Student: The target is an NR LBD domain-containing protein from Panagrellus redivivus.

Target sequence: MIDMSEAAIRDMYATEPVFGRHLDTLVNASLPMWYRTEELIRQIRGLGMTNEEQSIFLLLGMIEIITLLSSKPLITRLRVKPLRDTVFQSMRAYYLENFSSDCTGVRFGQLIMVLPLMNEIYNLFAEHRTLINLCNGITENYTPASLLKAFHSQQVHTNCFYR

Starting binder: MEVKLAKYFLKFLQELFDKLDRRAKKNGGDDDDEEDEALEDFIKFLEKLAKAFSPSNPNGYKKFEKLFDDYFDEDDDDDDEFFDDDDDD

Backbone model:
């Protein structure tokens, strides 16, 4: 379970010495992204999304973001179209096999709202990464901040608490 | 009912921007063809994930997770013969 409290987020960022004197500013600027991530988690739980459904929507979200980042978006959209169509076909097959026809349309409508939320998190992530690079004084090089390390630290901390 | 979508999504975003940042740094900021190669590598990875996800295959979700974990796993690069004595600053 990922802990999204401000204190936990601050602890994650504090493990990264590159933030230095900017720690408070970066933590505060990051909160919208983490709060939208928490909302995504609440939606997944509230909808009871299955592992298969989570995988489907993860793929759909990643395909869209790759297209948005491309310098040649029309070419990239054509390149990913067969992939996206395959994911939609797998999704449709999953629902025909596992849900009654009476519930399928409502279920699709509920789950589609997850995609805009993922897109919001992407935009906030991109803005925050730009801010980190600016605070480090690297305007021509997008030196990555390792939010991935922060996730790994939180996993270890959670396991120690109740084992 | 574990919420892995959010974890994997943030991992994807981190790796995607890291890869794009490395390419911009290497090239001096000017080679669109190399951006296309990095995005093509991600698209091919997504195609593998989509193939592994089969609703009729009872092991398809486990294969999906394994492919994802392997792609983003930084469990020590197994490629030690390339790093012969290099401290790489």
């Amino acid at each position: 379970m990922i802990d999204m409290s401000e204190a936990a987020i601050r602890d994650m960022y504090a493990t990264e010495p590159v933030f230095g004197r900017h720690l408070d500013t970066l933590v505060n600027a990051s909160l919208p992204m983490w709060y939208r991530t928490e909302e995504l988690i609440r939606q997944i739980r509230g909808l009871g999304m299955t592992n298969e459904e989570q995988s489907i929507f993860l793929l759909l979200g990643m395909i869209e973001i790759i297209t948005l980042l491309s310098s040649k978006p029309l070419i990239t959209r054509l390149r990913v179209k067969p992939l996206r169509d395959t994911v939609f076909q797998s999704m449709r097959a999953y629902y025909l096999e596992n849900f009654s026809s009476d519930c399928t349309g409502v279920r699709f409508g509920q789950l589609i709202m997850v995609l805009p939320l993922m897109n919001e998190i992407y935009n906030l992530f991109a803005e925050h990464r730009t801010l980190i690079n600016l605070c480090n004084g690297i305007t021509e090089n997008y030196t990555p901040a390792s939010l991935l390390k922060a996730f790994h630290s939180q996993q270890v901390h959670t396991n120690c608490f109740y084992r | 009912m574990e919420v892995k979508l959010a974890k994997y999504f943030l991992k994807f975003l981190q790796e995607l921007f890291d890869k794009l940042d490395r390419r911009a740094k290497k090239n001096g900021g000017d080679d669109d063809d190399e951006e296309d190669e990095a995005l093509e590598d991600f698209i091919k990875f997504l195609e593998k994930l989509a193939k592994a996800f089969s609703p009729s295959n009872p092991n398809g979700y486990k294969k999906f997770e394994k492919l994802f974990d392997d792609y983003f796993d930084e469990d020590d690069d197994d490629d030690d013969e390339f790093f012969d004595d290099d401290d790489d600053d």

All structures and outcomes here are computational predictions, with no experimental measurements behind them.

Suppose the first trial introduces L5E and F17Y into the binder. What happens to its binding?

Tutor: It probably weakens greatly, so the starting design remains the template, the best design so far. Binder Leu5 rests against target Ile44, Gln54 and Leu58, with a backbone hydrogen bond to Gln54. Glu5 only grazes Gln54, and nearby binder Glu2 and Val3 lose contacts too. Tyr17 keeps most of Phe17's packing but loses target Leu69 and a hydrogen bond to Arg129. A charge in a greasy site is a plausible cause, though neither mutation is tested alone.

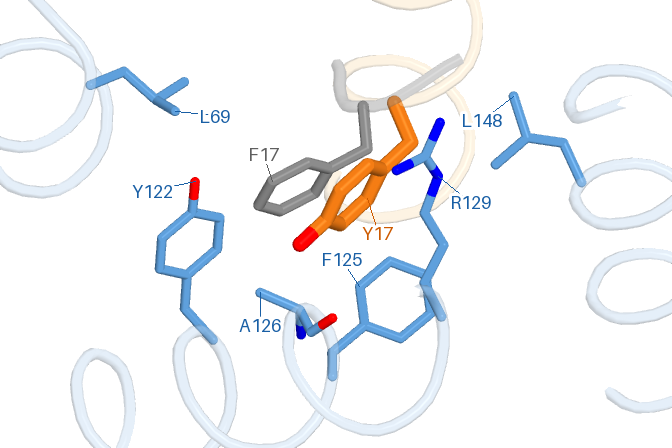
F17Y near target Leu69, Tyr122, Phe125 and Arg129, with the old side chain gray, the new one orange and target residues blue. Throughout, dashed lines are the polar contacts of just the one model drawn; a bond that most other predictions lack is treated as absent in the text.

Student: How would E47Q, F53Y and Y61S change the binder's engagement with the target?

Tutor: They weaken predicted engagement, and the template stands. Gln47 still touches target Leu83 but lacks the charge for Glu47's salt bridge to Arg79. The short Ser61 hardly reaches target Asn51, where Tyr61 rests, while Tyr53 keeps Phe53's partners. Either loss could matter, as could the added hydroxyl.

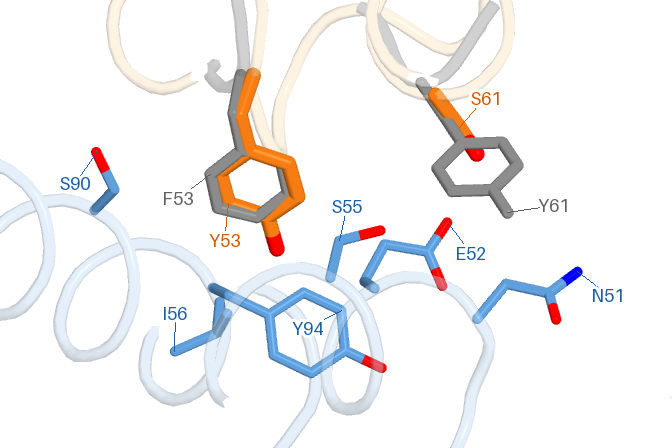
F53Y and Y61S near target Asn51, Glu52, Ser55, Ile56 and Ser90.

Student: In which direction do Q14T and D18N push binding?

Tutor: Nowhere much, by prediction, so neither is kept. Thr14 retains contact with target Leu148 but loses Gln14's hydrogen bond to the Ala145 backbone, suggesting that bond is dispensable. Binder position 18 only skims the target either way.

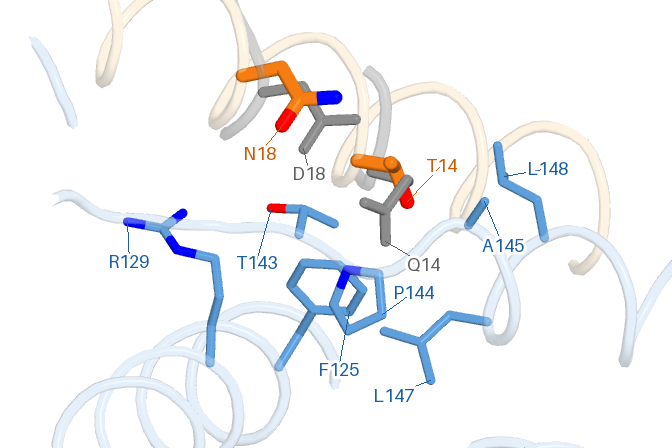
Q14T and D18N near target Thr143, Pro144, Ala145 and Leu148.

Student: Suppose the binder gets E2D, V3P and Q14E. What happens?

Tutor: Binding likely falls sharply, and the mutations are dropped. The binder shifts on the target. Val3 nestles against target Ile41, Ile44 and Arg45, whereas Pro3 makes no lasting contact, and binder positions 2 and 5 lose their backbone hydrogen bonds to Gln54. Glu14 touches target His152 instead of Ala145 and Leu148. Proline's rigid backbone may disturb the binder's N-terminus, but its effect isn't isolated.

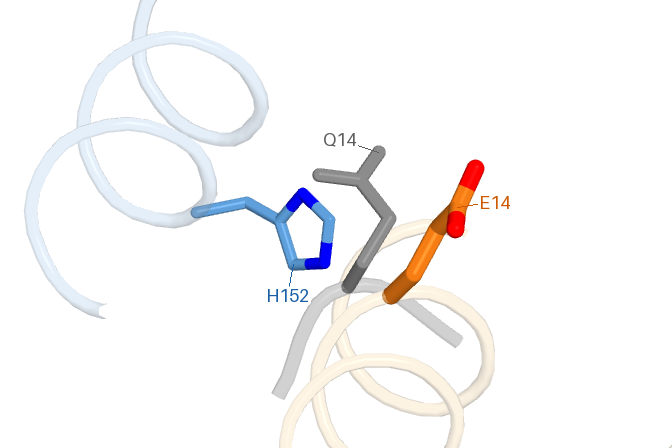
Q14E near target His152, with the old binder laid onto the new pose.

Student: How would E2Q, D18E and E40L change engagement?

Tutor: They leave modelled engagement about unchanged, and the template stays. Gln2 preserves the hydrogen bond to target Gln54, which uses the binder's backbone, and the longer Glu18 reaches target Ala145. Leu40 gives up a salt bridge to target Arg79, and the binder's polar links to Ser71 and Lys72 also go. Those links may be inessential, or their loss offset.

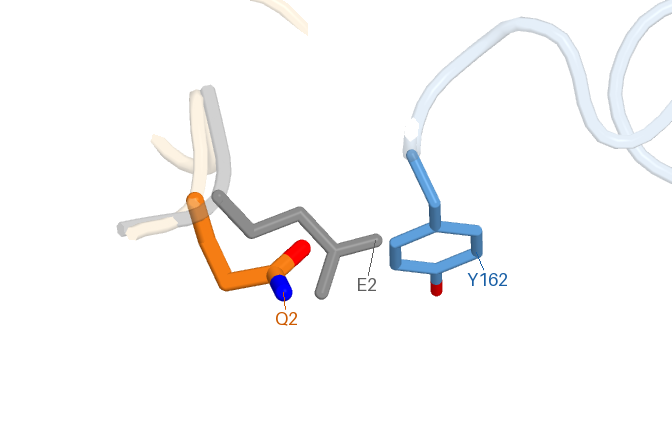
E2Q, shown with target Tyr162.

Student: Which way do L46F and F53I push binding?

Tutor: Upward, in the prediction, and this becomes the template. Phe46 keeps Leu46's contacts with target Met62, Ile63, Ile66 and Leu83 and adds Leu59, so the ring may fill this hydrophobic patch more fully. Ile53 retains only target Ile56 as a packing partner but gains a backbone hydrogen bond to Ser90. Binder Leu5 also picks up target Phe57. Either mutation could supply the gain.

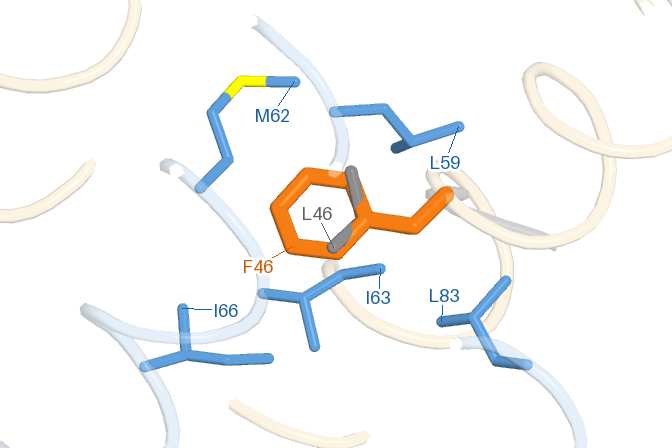
L46F among target Leu59, Met62, Ile63, Ile66 and Leu83.

Student: Suppose K4M and L10G go into this template. What happens to binding?

Tutor: Probably very little, and neither carries forward. Lys4 only brushes target Gln54, while Met4 lies against Asn51 and Gln54 and hydrogen-bonds to the latter through its backbone. Gly10, lacking a side chain, largely loses Leu10's contact with target Phe151. The gains and losses may cancel.

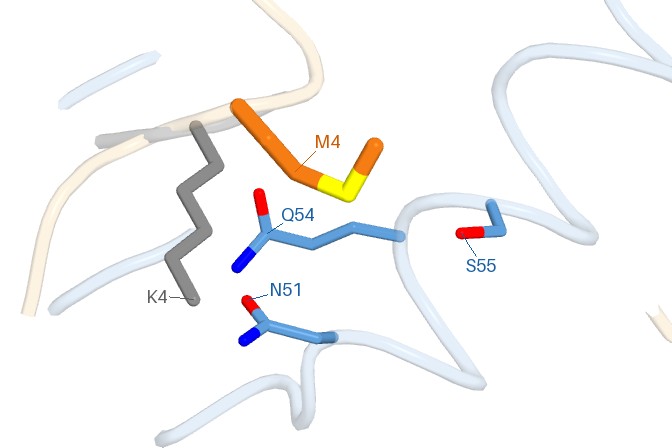
K4M beside target Asn51, Gln54 and Ser55.

Student: How would K4L, L13A and E35R alter engagement?

Tutor: Computed engagement stays about level, so the template holds. Leu4 gains packing and a backbone hydrogen bond at target Gln54. Ala13, though small, still touches target Tyr122 and Phe125, while binder Phe17 loses both. Arg35 gives up Glu35's hydrogen bonds to target Ser71 and finds no stable partner. In this combination, position 13 seems to tolerate less bulk.

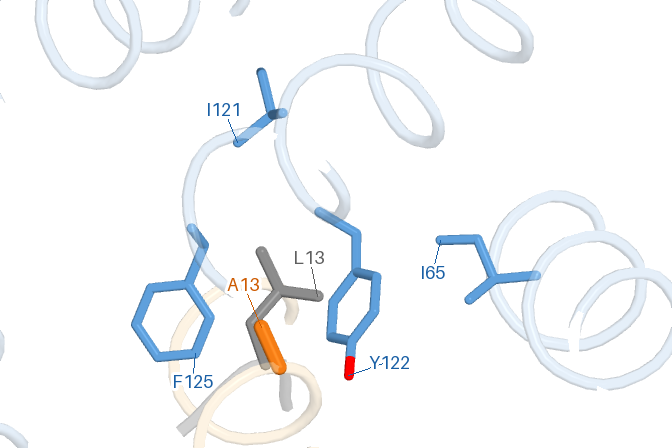
L13A near target Ile65, Ile121, Tyr122 and Phe125.

Student: In which direction do F9H, Q14L and I43V move binding?

Tutor: Downward, by prediction, so they are discarded. Binder Phe9 sits among target Leu58, Ile65, Met118 and Ile121. The more polar His9 keeps only Met118, adding a hydrogen bond to its backbone. Val43, a carbon shorter than Ile43, loses target Ile66 and Val80. Leu14 gains target Phe125, but that apparently can't make up for thinner packing at two hydrophobic sites.

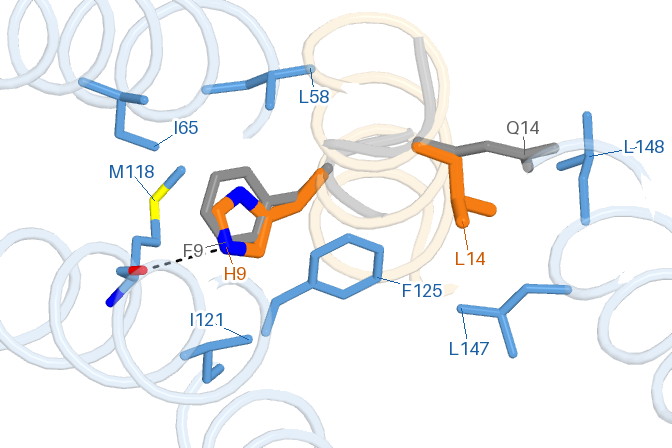
F9H and Q14L near target Leu58, Ile65, Met118, Phe125 and Leu148.

Student: Suppose a trial introduces E35R, S54K and D87F. What happens to binding?

Tutor: It likely improves, and all three join the template. Arg35 hydrogen-bonds to the backbone of target Leu69, while binder Asp36 takes over Glu35's bonds to Ser71 and releases its salt bridge to Lys72. Ser54 scarcely meets target Ser90, whereas the longer Lys54 leans on Thr86. Binder position 87 has no lasting contact before or after. E35R brings no net gain with its earlier companions, so the credit can't go to it alone.

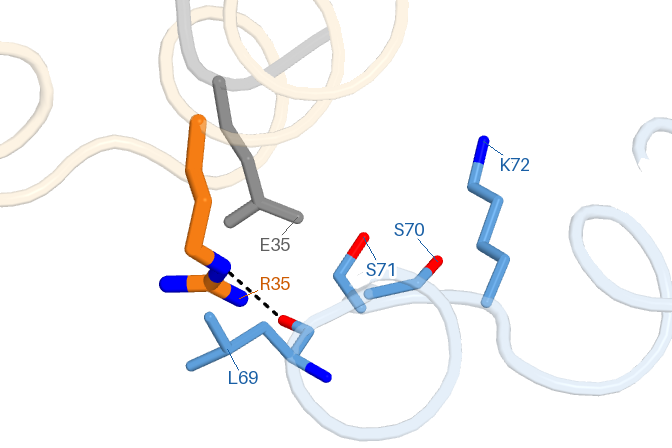
E35R beside target Leu69, Ser70, Ser71 and Lys72.

Student: How would D31F and Y61F change engagement?

Tutor: They leave it essentially unchanged in the model and aren't kept. Binder position 31 holds no contact in either form. Tyr61 touches target Asn51 and Glu52, while Phe61 touches Glu52, Ser55 and Ile56. Since binder Ile53 loses Ile56, this looks like an exchange of contacts.

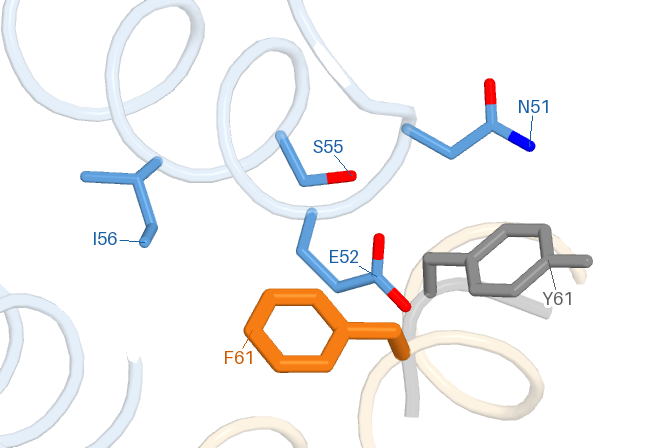
Y61F near target Asn51, Glu52, Ser55 and Ile56.

Student: Which way do E2P, I43L and N59E push binding?

Tutor: Predicted binding stays put, as does the template. Pro2 keeps the backbone hydrogen bond to target Gln54, and binder position 59 remains without a partner. Leu43 preserves Ile43's contacts with target Ile66, Arg79 and Val80. Compared with valine, that suggests reach matters more here than branching.

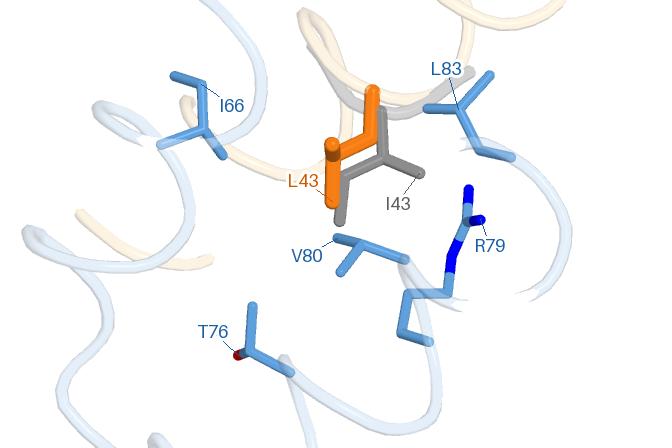
I43L near target Ile66, Arg79, Val80 and Leu83.

Student: Suppose L13F, F46M and D88N are introduced. What happens?

Tutor: Binding probably weakens, so the template is retained. Phe13 adds target Ile65 and Ile121 to Leu13's partners, Met46 touches the same residues as Phe46, and binder position 88 remains unengaged. Binder Leu5 loses target Phe57, but overall the contacts don't explain the decline. Crowding at 13 or a floppier side chain at 46 is only a guess.

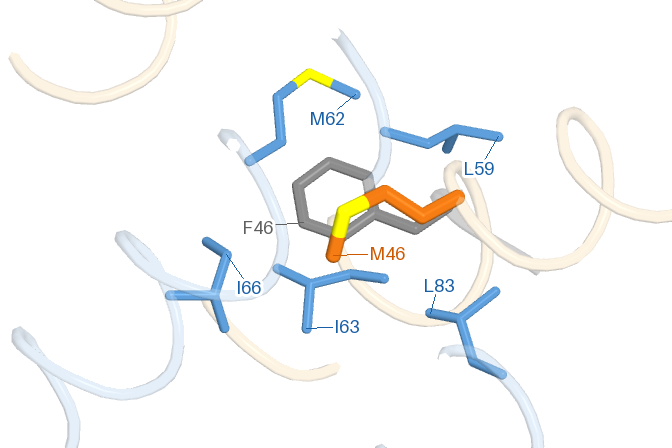
F46M among target Leu59, Met62, Ile63, Ile66 and Leu83.

Student: How would E2P and Y61F together affect engagement?

Tutor: It is expected to stay much the same, and neither is adopted. This time Pro2 loses the backbone hydrogen bond to target Gln54, suggesting that this bond isn't essential. Phe61 again leaves target Asn51 for Ser55 and Ile56, while binder Ile53 trades packing against Ile56 for Ser90.

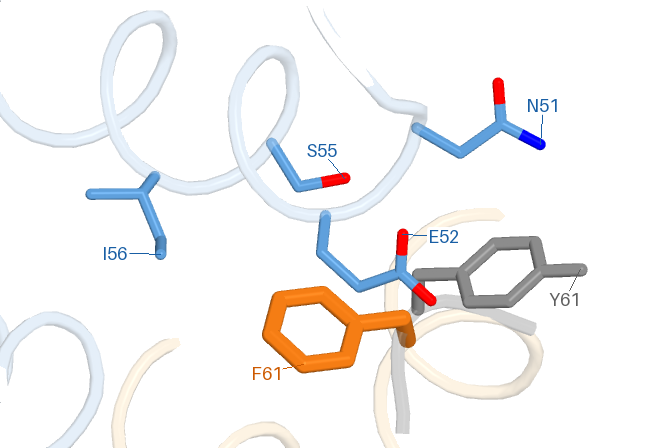
Y61F beside target Asn51, Glu52, Ser55 and Ile56.

Student: In which direction do D18S, F46Y and E47M push binding?

Tutor: Steeply downward, by prediction, so they are rejected. The binder adopts a different pose. Tyr46 leaves most of Phe46's patch, lying against target Leu58, Gly61, Met62 and Met118 and hydrogen-bonding to Asn119. Met47 touches target Met62, losing Glu47's salt bridge to Arg79 and contact with Leu83. Ser18 loses an already faint contact. A hydroxyl may suit the hydrophobic patch poorly, and the missing charge may add to the cost.

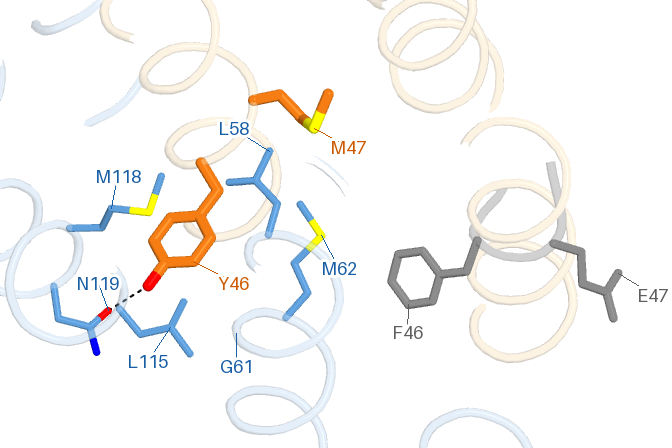
F46Y and E47M near target Leu58, Met62, Met118 and Asn119, with the old binder laid onto the new pose.

Student: Which design is best overall?

Tutor: The one carrying E35R, L46F, F53I, S54K and D87F, which is predicted to bind far better than the start, with a confidently modelled interface.

Final binder: MEVKLAKYFLKFLQELFDKLDRRAKKNGGDDDDERDEALEDFIKFFEKLAKAIKPSNPNGYKKFEKLFDDYFDEDDDDDDEFFDDDFDD

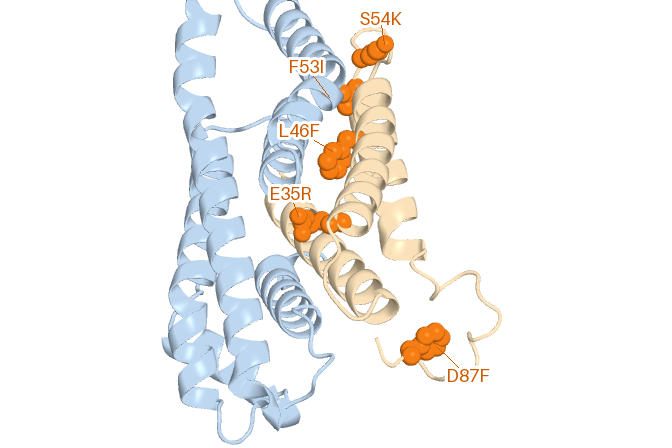
The whole final complex, with the target pale blue, the binder pale orange and side chains that differ from the start as orange spheres.

Student: What does this target want from a binder?

Tutor: The predictions favor broad hydrophobic packing with some polar links, though mutations come in groups, so lessons about single positions are inferences.

Near the binder's N-terminus, they favor nonpolar Val3 and Leu5 against target Ile44 and its neighbors, with backbone hydrogen bonds to Gln54. Along the first helix, binder Phe9 and Phe12 cover the area around target Leu58, Met62 and Ile65, while binder Leu13 and Phe17 meet Tyr122 and Phe125.

On the second helix, they favor isoleucine or leucine at 43, phenylalanine at 46, and a glutamate at 47 to pair with target Arg79. Both trials that remove that glutamate fare worse. Binder Arg35, Ile53 and the adjoining Lys54 arrive in favorable combinations, and the third helix adds Phe64 and Phe68 against target Leu58.

Binder positions 2, 4 and 18 appear tolerant, and 61 accepts either tyrosine or phenylalanine. The predictions disfavor combinations that put proline at 3, a charge at 5, a polar ring at 9, a shorter side chain at 43 or 61, or methionine or tyrosine at 46.